The target is the GIN domain-containing putative auto-transporter adhesin head protein from Flavobacteriaceae, or possibly one domain of it. The site spans a row of strands and adjoining loops, faced here by a 73-residue, two-helix minibinder.

Target: MISSFCIAQKANTKTLDKFTELKVYDRIVISLVKSNENKLVITGDDRDEVEISNKNGLLKIKMEFGNFMDGDEAKGTLYYTEDLTLLDVNENAKIISEETFKGSKVEIKGQEGGIIDLKVDLEEVYVRSVSGSEINLTGSSKKQEVSVNTGGKAYCKDLNTEVTEVTVMAGGRADVKATEEVNAKVKAGGSIYIYGKPKNVKRDKVFGGKIEEMD

Starting binder: VLSEEERKQLAEVVAEIATDDLKDVFERFRDREDDPDREARPLARVERVLPDIARFVAAGVAEHLREKAREQQ

Computed backbone of the complex, before any changes:
Amino acid sequence: MISSFCIAQKANTKTLDKFTELKVYDRIVISLVKSNENKLVITGDDRDEVEISNKNGLLKIKMEFGNFMDGDEAKGTLYYTEDLTLLDVNENAKIISEETFKGSKVEIKGQEGGIIDLKVDLEEVYVRSVSGSEINLTGSSKKQEVSVNTGGKAYCKDLNTEVTEVTVMAGGRADVKATEEVNAKVKAGGSIYIYGKPKNVKRDKVFGGKIEEMD
Amino acid sequence: VLSEEERKQLAEVVAEIATDDLKDVFERFRDREDDPDREARPLARVERVLPDIARFVAAGVAEHLREKAREQQ
């Protein structure tokens, strides 16, 4: 008798309508892949408990309520056809890509422990990090605006920009890089670290905090 | 000790910080409006927002007062 037991990894595949905005919740990890089709391939123990909505081109990926208390993880590969204009991670969700993320004007946001880790090639980027979230960007964008509040983190020292505007409020940290101009503000504590030896730096600090130019 | 002018400025800064943070809370409330437990997660953040802001602002004010003391020497 020749018999072998084979255990194959199981996946749940969902075909999607077109979307241009993405929000991810509930510890779900999403890997972005630019493609000629829109689909989400989900693996992991909770793959069947992932809930999706797509209204007016805004794709939301979250867990069913029952799994909120479980702590298990789901991992997805998101194939998308249209250039995305919003990436938003909430409640310990994470967005990554093995490709350079390309676009024109993109908002990249994190809150409640969300993480985004991307190499980008953009014309303009708006970065927002709040409440323990962490945004890590490398690559290039001509213009950058960074907004950090309540202990958020923006690690963008290897994101090459020409012009950056950055504000840190109520703690947290922003690392930015620009060649031409940085306008940096700290309000009620926090830190801004400036790279690239920009030709013009404006600083405004109210009630503590730190704004430093690095080598 | 903060001057009266500095106390007024601090109140404005705290209001700005809280308003800015609460915008994200309201957005998340809308994003999960069809979730059967939609209020539990935003409520937890609302309950934390003020203490977190107070902690960070207090640290910033303490730093400001130390800088002010050094400048008076």

All structures and binding effects here are computed, not measured in a lab. Swaps are in the binder, and each variant is compared with the parent sequence, meaning the best design so far.

## E16Q+D34Y

In helix 1, E16 salt-bridges target K187 and lies against M169, while loop residue D34 grazes target K55. The pair is predicted to stabilize the complex and is carried forward. Q16 hydrogen-bonds to K187, Y34 has no lasting contact, and binder D21 takes over D20's bridge to target R128. These contacts don't clearly explain the gain.

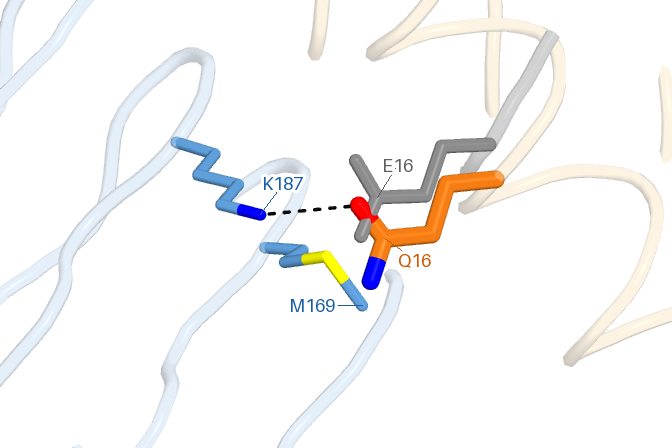
E16Q with target M169 and K187 (old side chain gray, new orange, target blue). Only one of the repeated predictions is pictured each time, with dashes for its possible hydrogen bonds; some don't hold up in repeat predictions, and the text doesn't count them.

## E6V+R38I+H64V

E6 and H64, one on each helix, rest on target F207, and loop residue R38 hydrogen-bonds to the target E64 backbone. The result is computed to be strongly unfavorable. No reliable pose emerges, so weakened anchoring at both ends is only a guess.

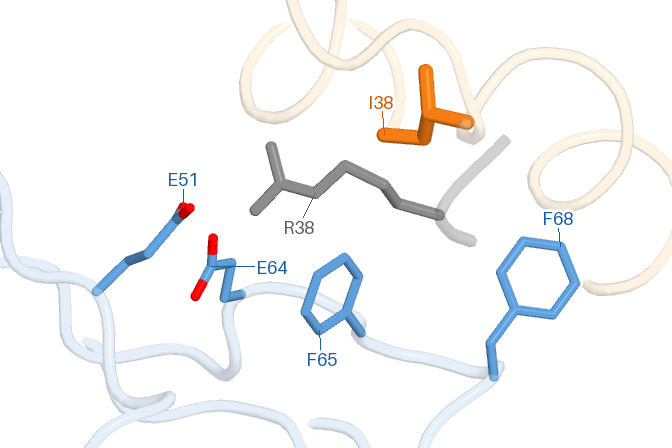
R38I, overlaid on the parent's pose, with target E51, E64, F65 and F68.

## R32P+E33K+E39F+E67L

In the loop, R32 bridges target D26 and E91, while E33 and E39 make only glancing contact. On helix 2, E67 pairs with target K205. These swaps are predicted to destabilize the complex greatly. Those bridges vanish and the pose shifts, perhaps partly because proline reshapes the loop.

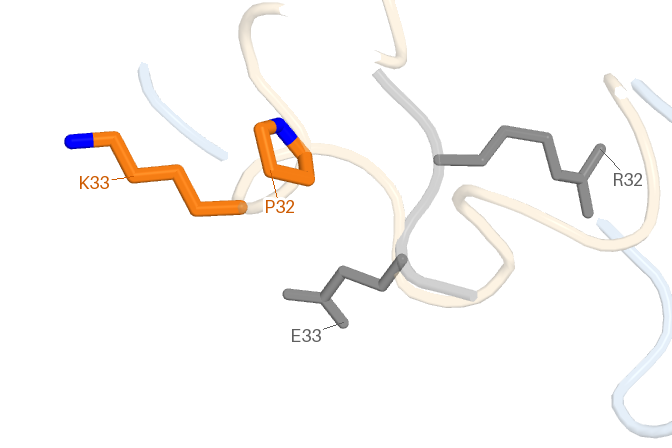
R32P and E33K, with the old binder overlaid on the new pose.

## D21E+D24K+R45Q

D21 and D24 on helix 1 both pair with target R128, and R45 on helix 2 pairs with target E91. This variant is computed to be highly unfavorable. All these bridges go, and K24 puts a positive charge beside R128, probably adding repulsion.

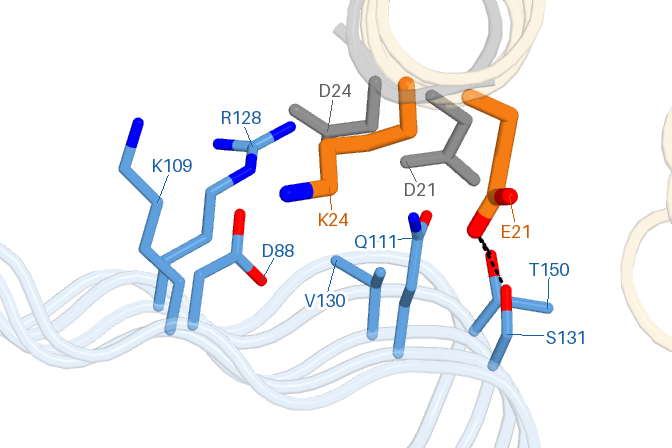
D21E and D24K with target Q111, R128, V130, S131 and T150.

## D20L+D24S+R48Q+V61I

D24 bridges target R128 and R48 bridges target E112, whereas D20 and V61 only skim the surface. The set is predicted to destabilize the complex. S24 hydrogen-bonds to target Q111, which apparently cannot make up for losing both bridges and binder D21's link to R128.

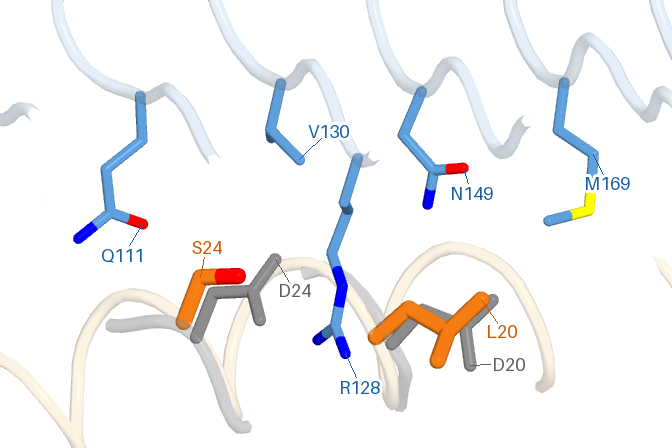
D24S and D20L with target Q111, R128, N149 and M169.

## Q16E+D21N+R32A+G60A

Q16 hydrogen-bonds to target K187, D21 bridges target R128, R32 bridges target D26 and E91, and G60 on helix 2 hardly reaches target A188. The combination is computed to be favorable and becomes the parent sequence.

E16 regains its K187 bridge, N21 hydrogen-bonds to target T150, binder D20 recovers R128, and A60 sets its methyl against A188. Alanine also suits a helix better than glycine. Together these may outweigh R32's lost contacts, though no single swap can be credited.

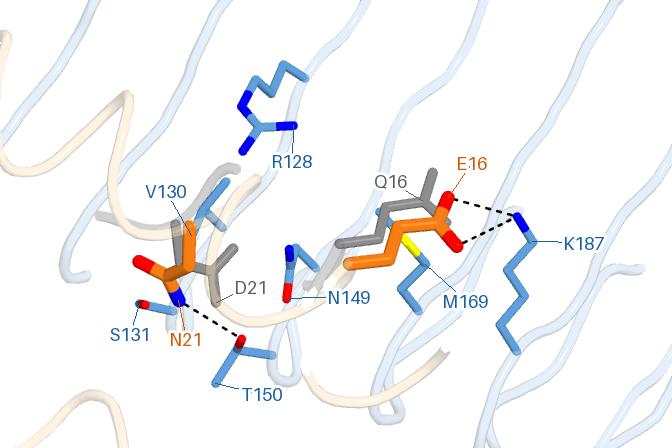
D21N and Q16E with target R128, T150, M169 and K187.

## D20N+K23N+R28Y+E63D

D20 holds target R128 and N149, R28 bridges target E91, and E63 hydrogen-bonds to the target G209 backbone. Binder K23 has no steady partner. A large destabilization is predicted. N20 scarcely makes contact, Y28 meets E91 without a countercharge, and D63 disengages, plausibly because it is too short.

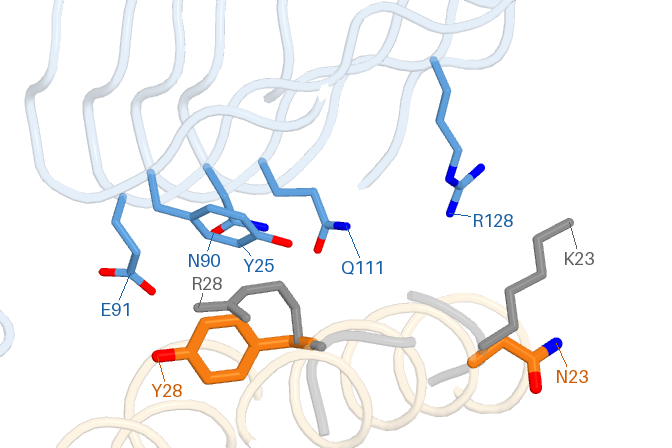
R28Y and K23N with target Y25, N90, E91 and R128.

## K23Q+R48N+A60F+E63T

Binder K23 is free, while R48, A60 and E63 meet target E112, A188 and G209, respectively. The swaps are computed to be very unfavorable. N48 and T63 lose their partners, and F60 lies against target F207 instead, suggesting that the ring doesn't fit where the methyl does.

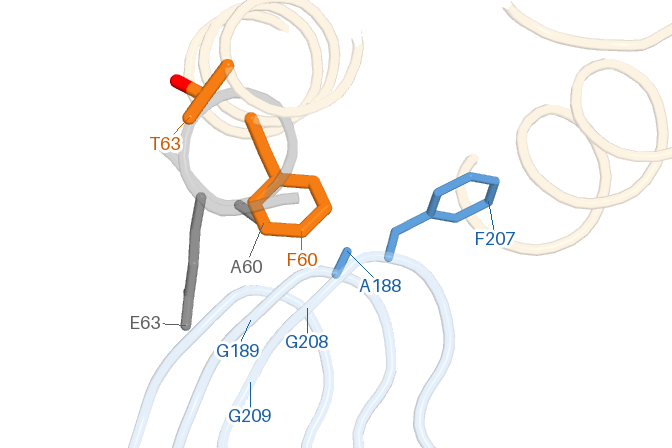
A60F and E63T with target A188, F207, G208 and G209.

## N21A+F26A+R38A+A60G

N21 hydrogen-bonds to target T150 and R38 to the target M63 backbone. A60 touches target A188, and F26 has no regular target contact. Trimming them is predicted to destabilize the complex. Only faint contacts remain at these positions, a likely cause, although losing F26 could also affect the binder's fold.

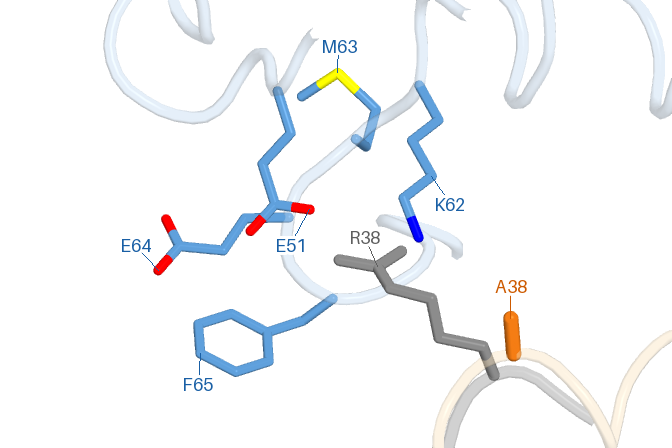
R38A with target K62, M63, E64 and F65.

## L10R+R28E+A60Y

L10 rests on target F207, R28 engages target Y25, N90 and E91, and A60 sits on target A188. The outcome is computed to be strongly unfavorable. R10 keeps F207, but Y60 leaves A188, and E28 trades E91 for target K23 while approaching the target's acidic D88. Charge reversal and bulk may both contribute.

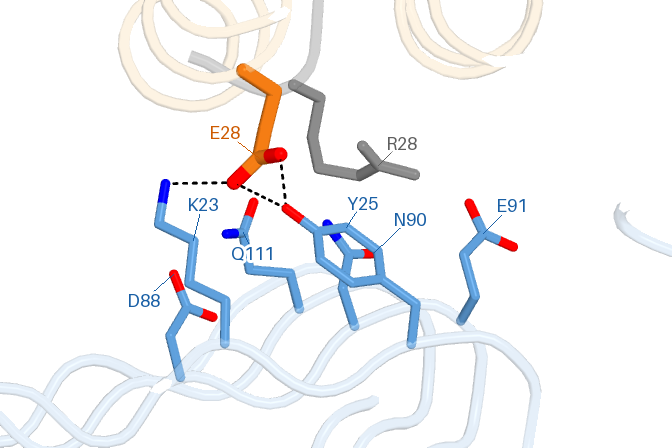
R28E with target K23, Y25, D88 and E91.

## L10P+V57I

L10 lies against target F207, and V57 brushes target A188. This pair is predicted to destabilize the complex severely. P10 still meets F207 and I57 makes no lasting contact, but packing is lost elsewhere. Proline lacks a backbone NH, so it probably disturbs helix 1.

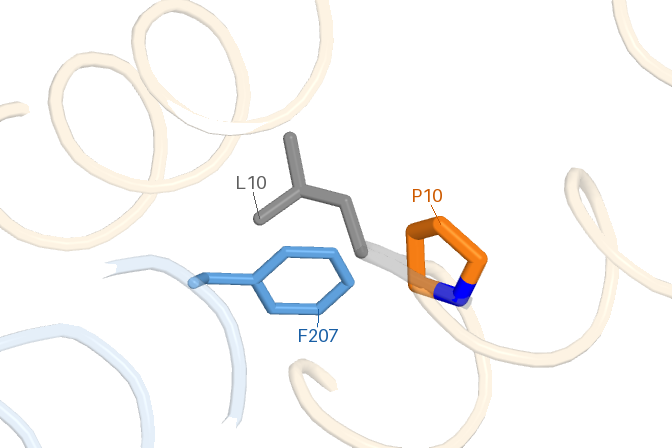
L10P with target F207.

## A32R+A40E+P51R

Loop residues A32 and A40 and helix 2's P51 have no steady target partners. The variant is predicted to stabilize the complex and becomes the parent sequence.

R32 bridges target D26, lies along target Y25 and K62, and hydrogen-bonds to the target M63 backbone, using both its charged tip and its long stem. E40 and R51 stay off the target, but removing a helical proline may help too.

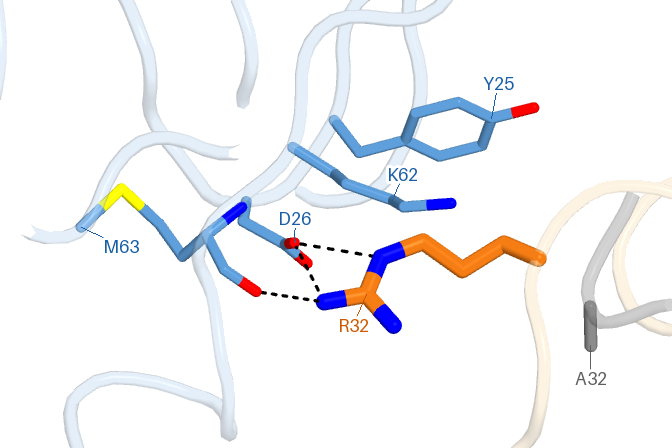
A32R with target Y25, D26, K62 and M63.

## D24E+R28L+D31L+A60E

D24, R28 and D31 on helix 1 bridge target R128, E91 and K23, respectively, and A60 touches target A188. The changes are computed to be highly unfavorable. E24 keeps R128 and E60 keeps A188, but neither leucine engages, so the lost charge pairs are the likeliest cause.

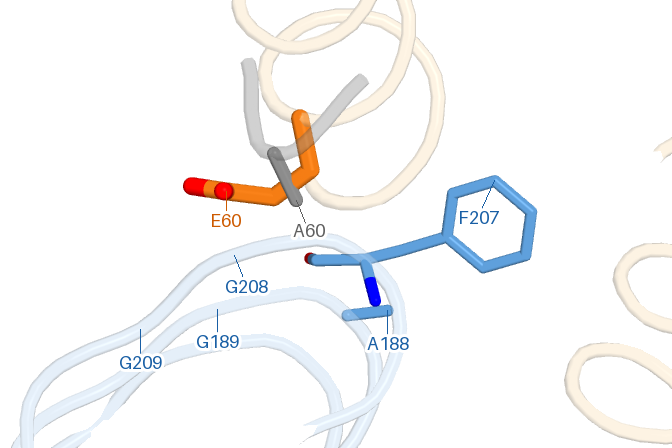
A60E with target A188, G189 and F207 to G209.

## R32W+D37L+I53L+A60E

R32 bridges target D26, D37 grazes target F65, and I53 and A60 rest on target T150 and A188. Destabilization is predicted. W32 lies against target Y25 and K62 without the bridge, L37 makes no steady contact, and L53 loosens. E60 adds a hydrogen bond to target G209, apparently too little compensation.

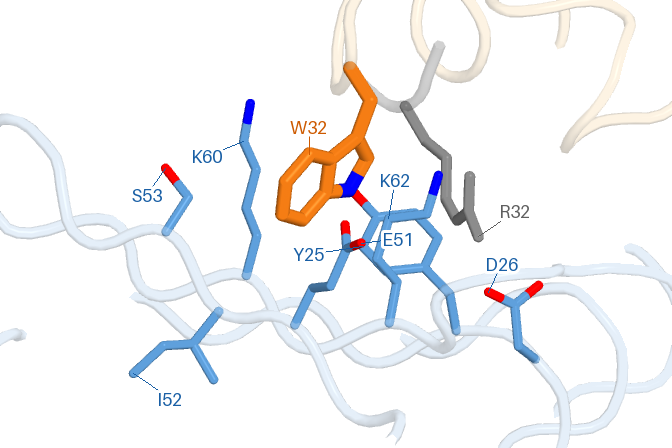
R32W with target Y25, D26, S53, K60 and K62.

## D20H+R28Y+R45K+E67A

D20 pairs with target R128, R28 and R45 with target E91, and E67 with target K205. This set is computed to be unfavorable. Y28 hydrogen-bonds to E91 and K45 bridges target E112, but H20 keeps only target M169 and A67 disengages. The thinner charge network probably explains the loss.

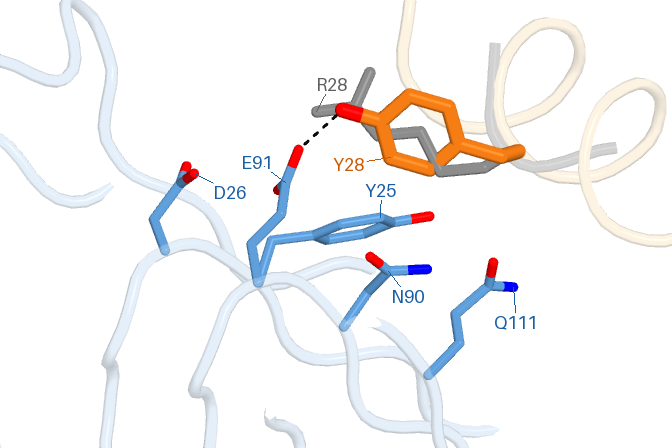
R28Y with target Y25, N90 and E91.

## A60Y+E63N+H64S

Along helix 2, A60, E63 and H64 contact target A188, G209 and F207, respectively. The swaps are predicted to destabilize the complex substantially. Y60 merely brushes F207, N63 and S64 let go, and binder E67 loses target K205, suggesting that this end of the helix no longer seats well.

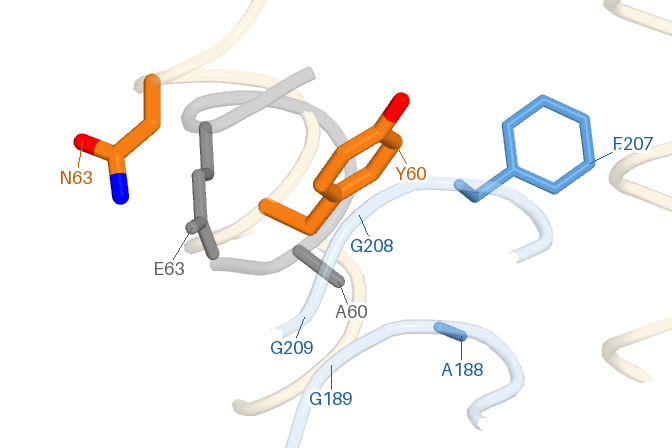
A60Y and E63N with target A188 and F207 to G209.

## What the target wants

The best design comes from A32R+A40E+P51R and is predicted to form a much more stable complex than the starting binder. Its net swaps are D21N+D34Y+A40E+P51R+G60A.

Final binder: VLSEEERKQLAEVVAEIATDNLKDVFERFRDREYDPDREERPLARVERVLRDIARFVAAAVAEHLREKAREQQ

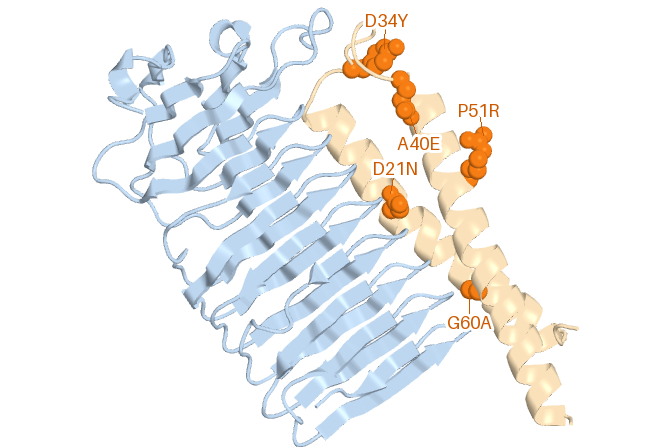
The final complex, with the target pale blue, the binder pale orange and side chains that differ from the start as orange spheres.

Every variant combines swaps, so preferences at single positions are inferences. On helix 1, the predictions favor acidic E16, D20, D24 and D31 facing target K187, R128 and K23, plus a hydrogen-bonding residue at 21 for target T150. They also favor arginines at binder 28, 32, 45 and 48, opposite the target's acidic D26, E91 and E112.

For packing, the favored design sets I17 on target M169, F56 on the target loops around T150 and A170, and L10 and H64 on target F207. Nearby, it keeps a small alanine at 60 against target A188 and glutamates at 63 and 67 for target G209 and K205.

The predictions disfavor variants with proline at binder 10 or 32, bulky residues at 60, shorter ones at 63, reversed charges at 24 or 28, or hydrophobic replacements for salt-bridging residues.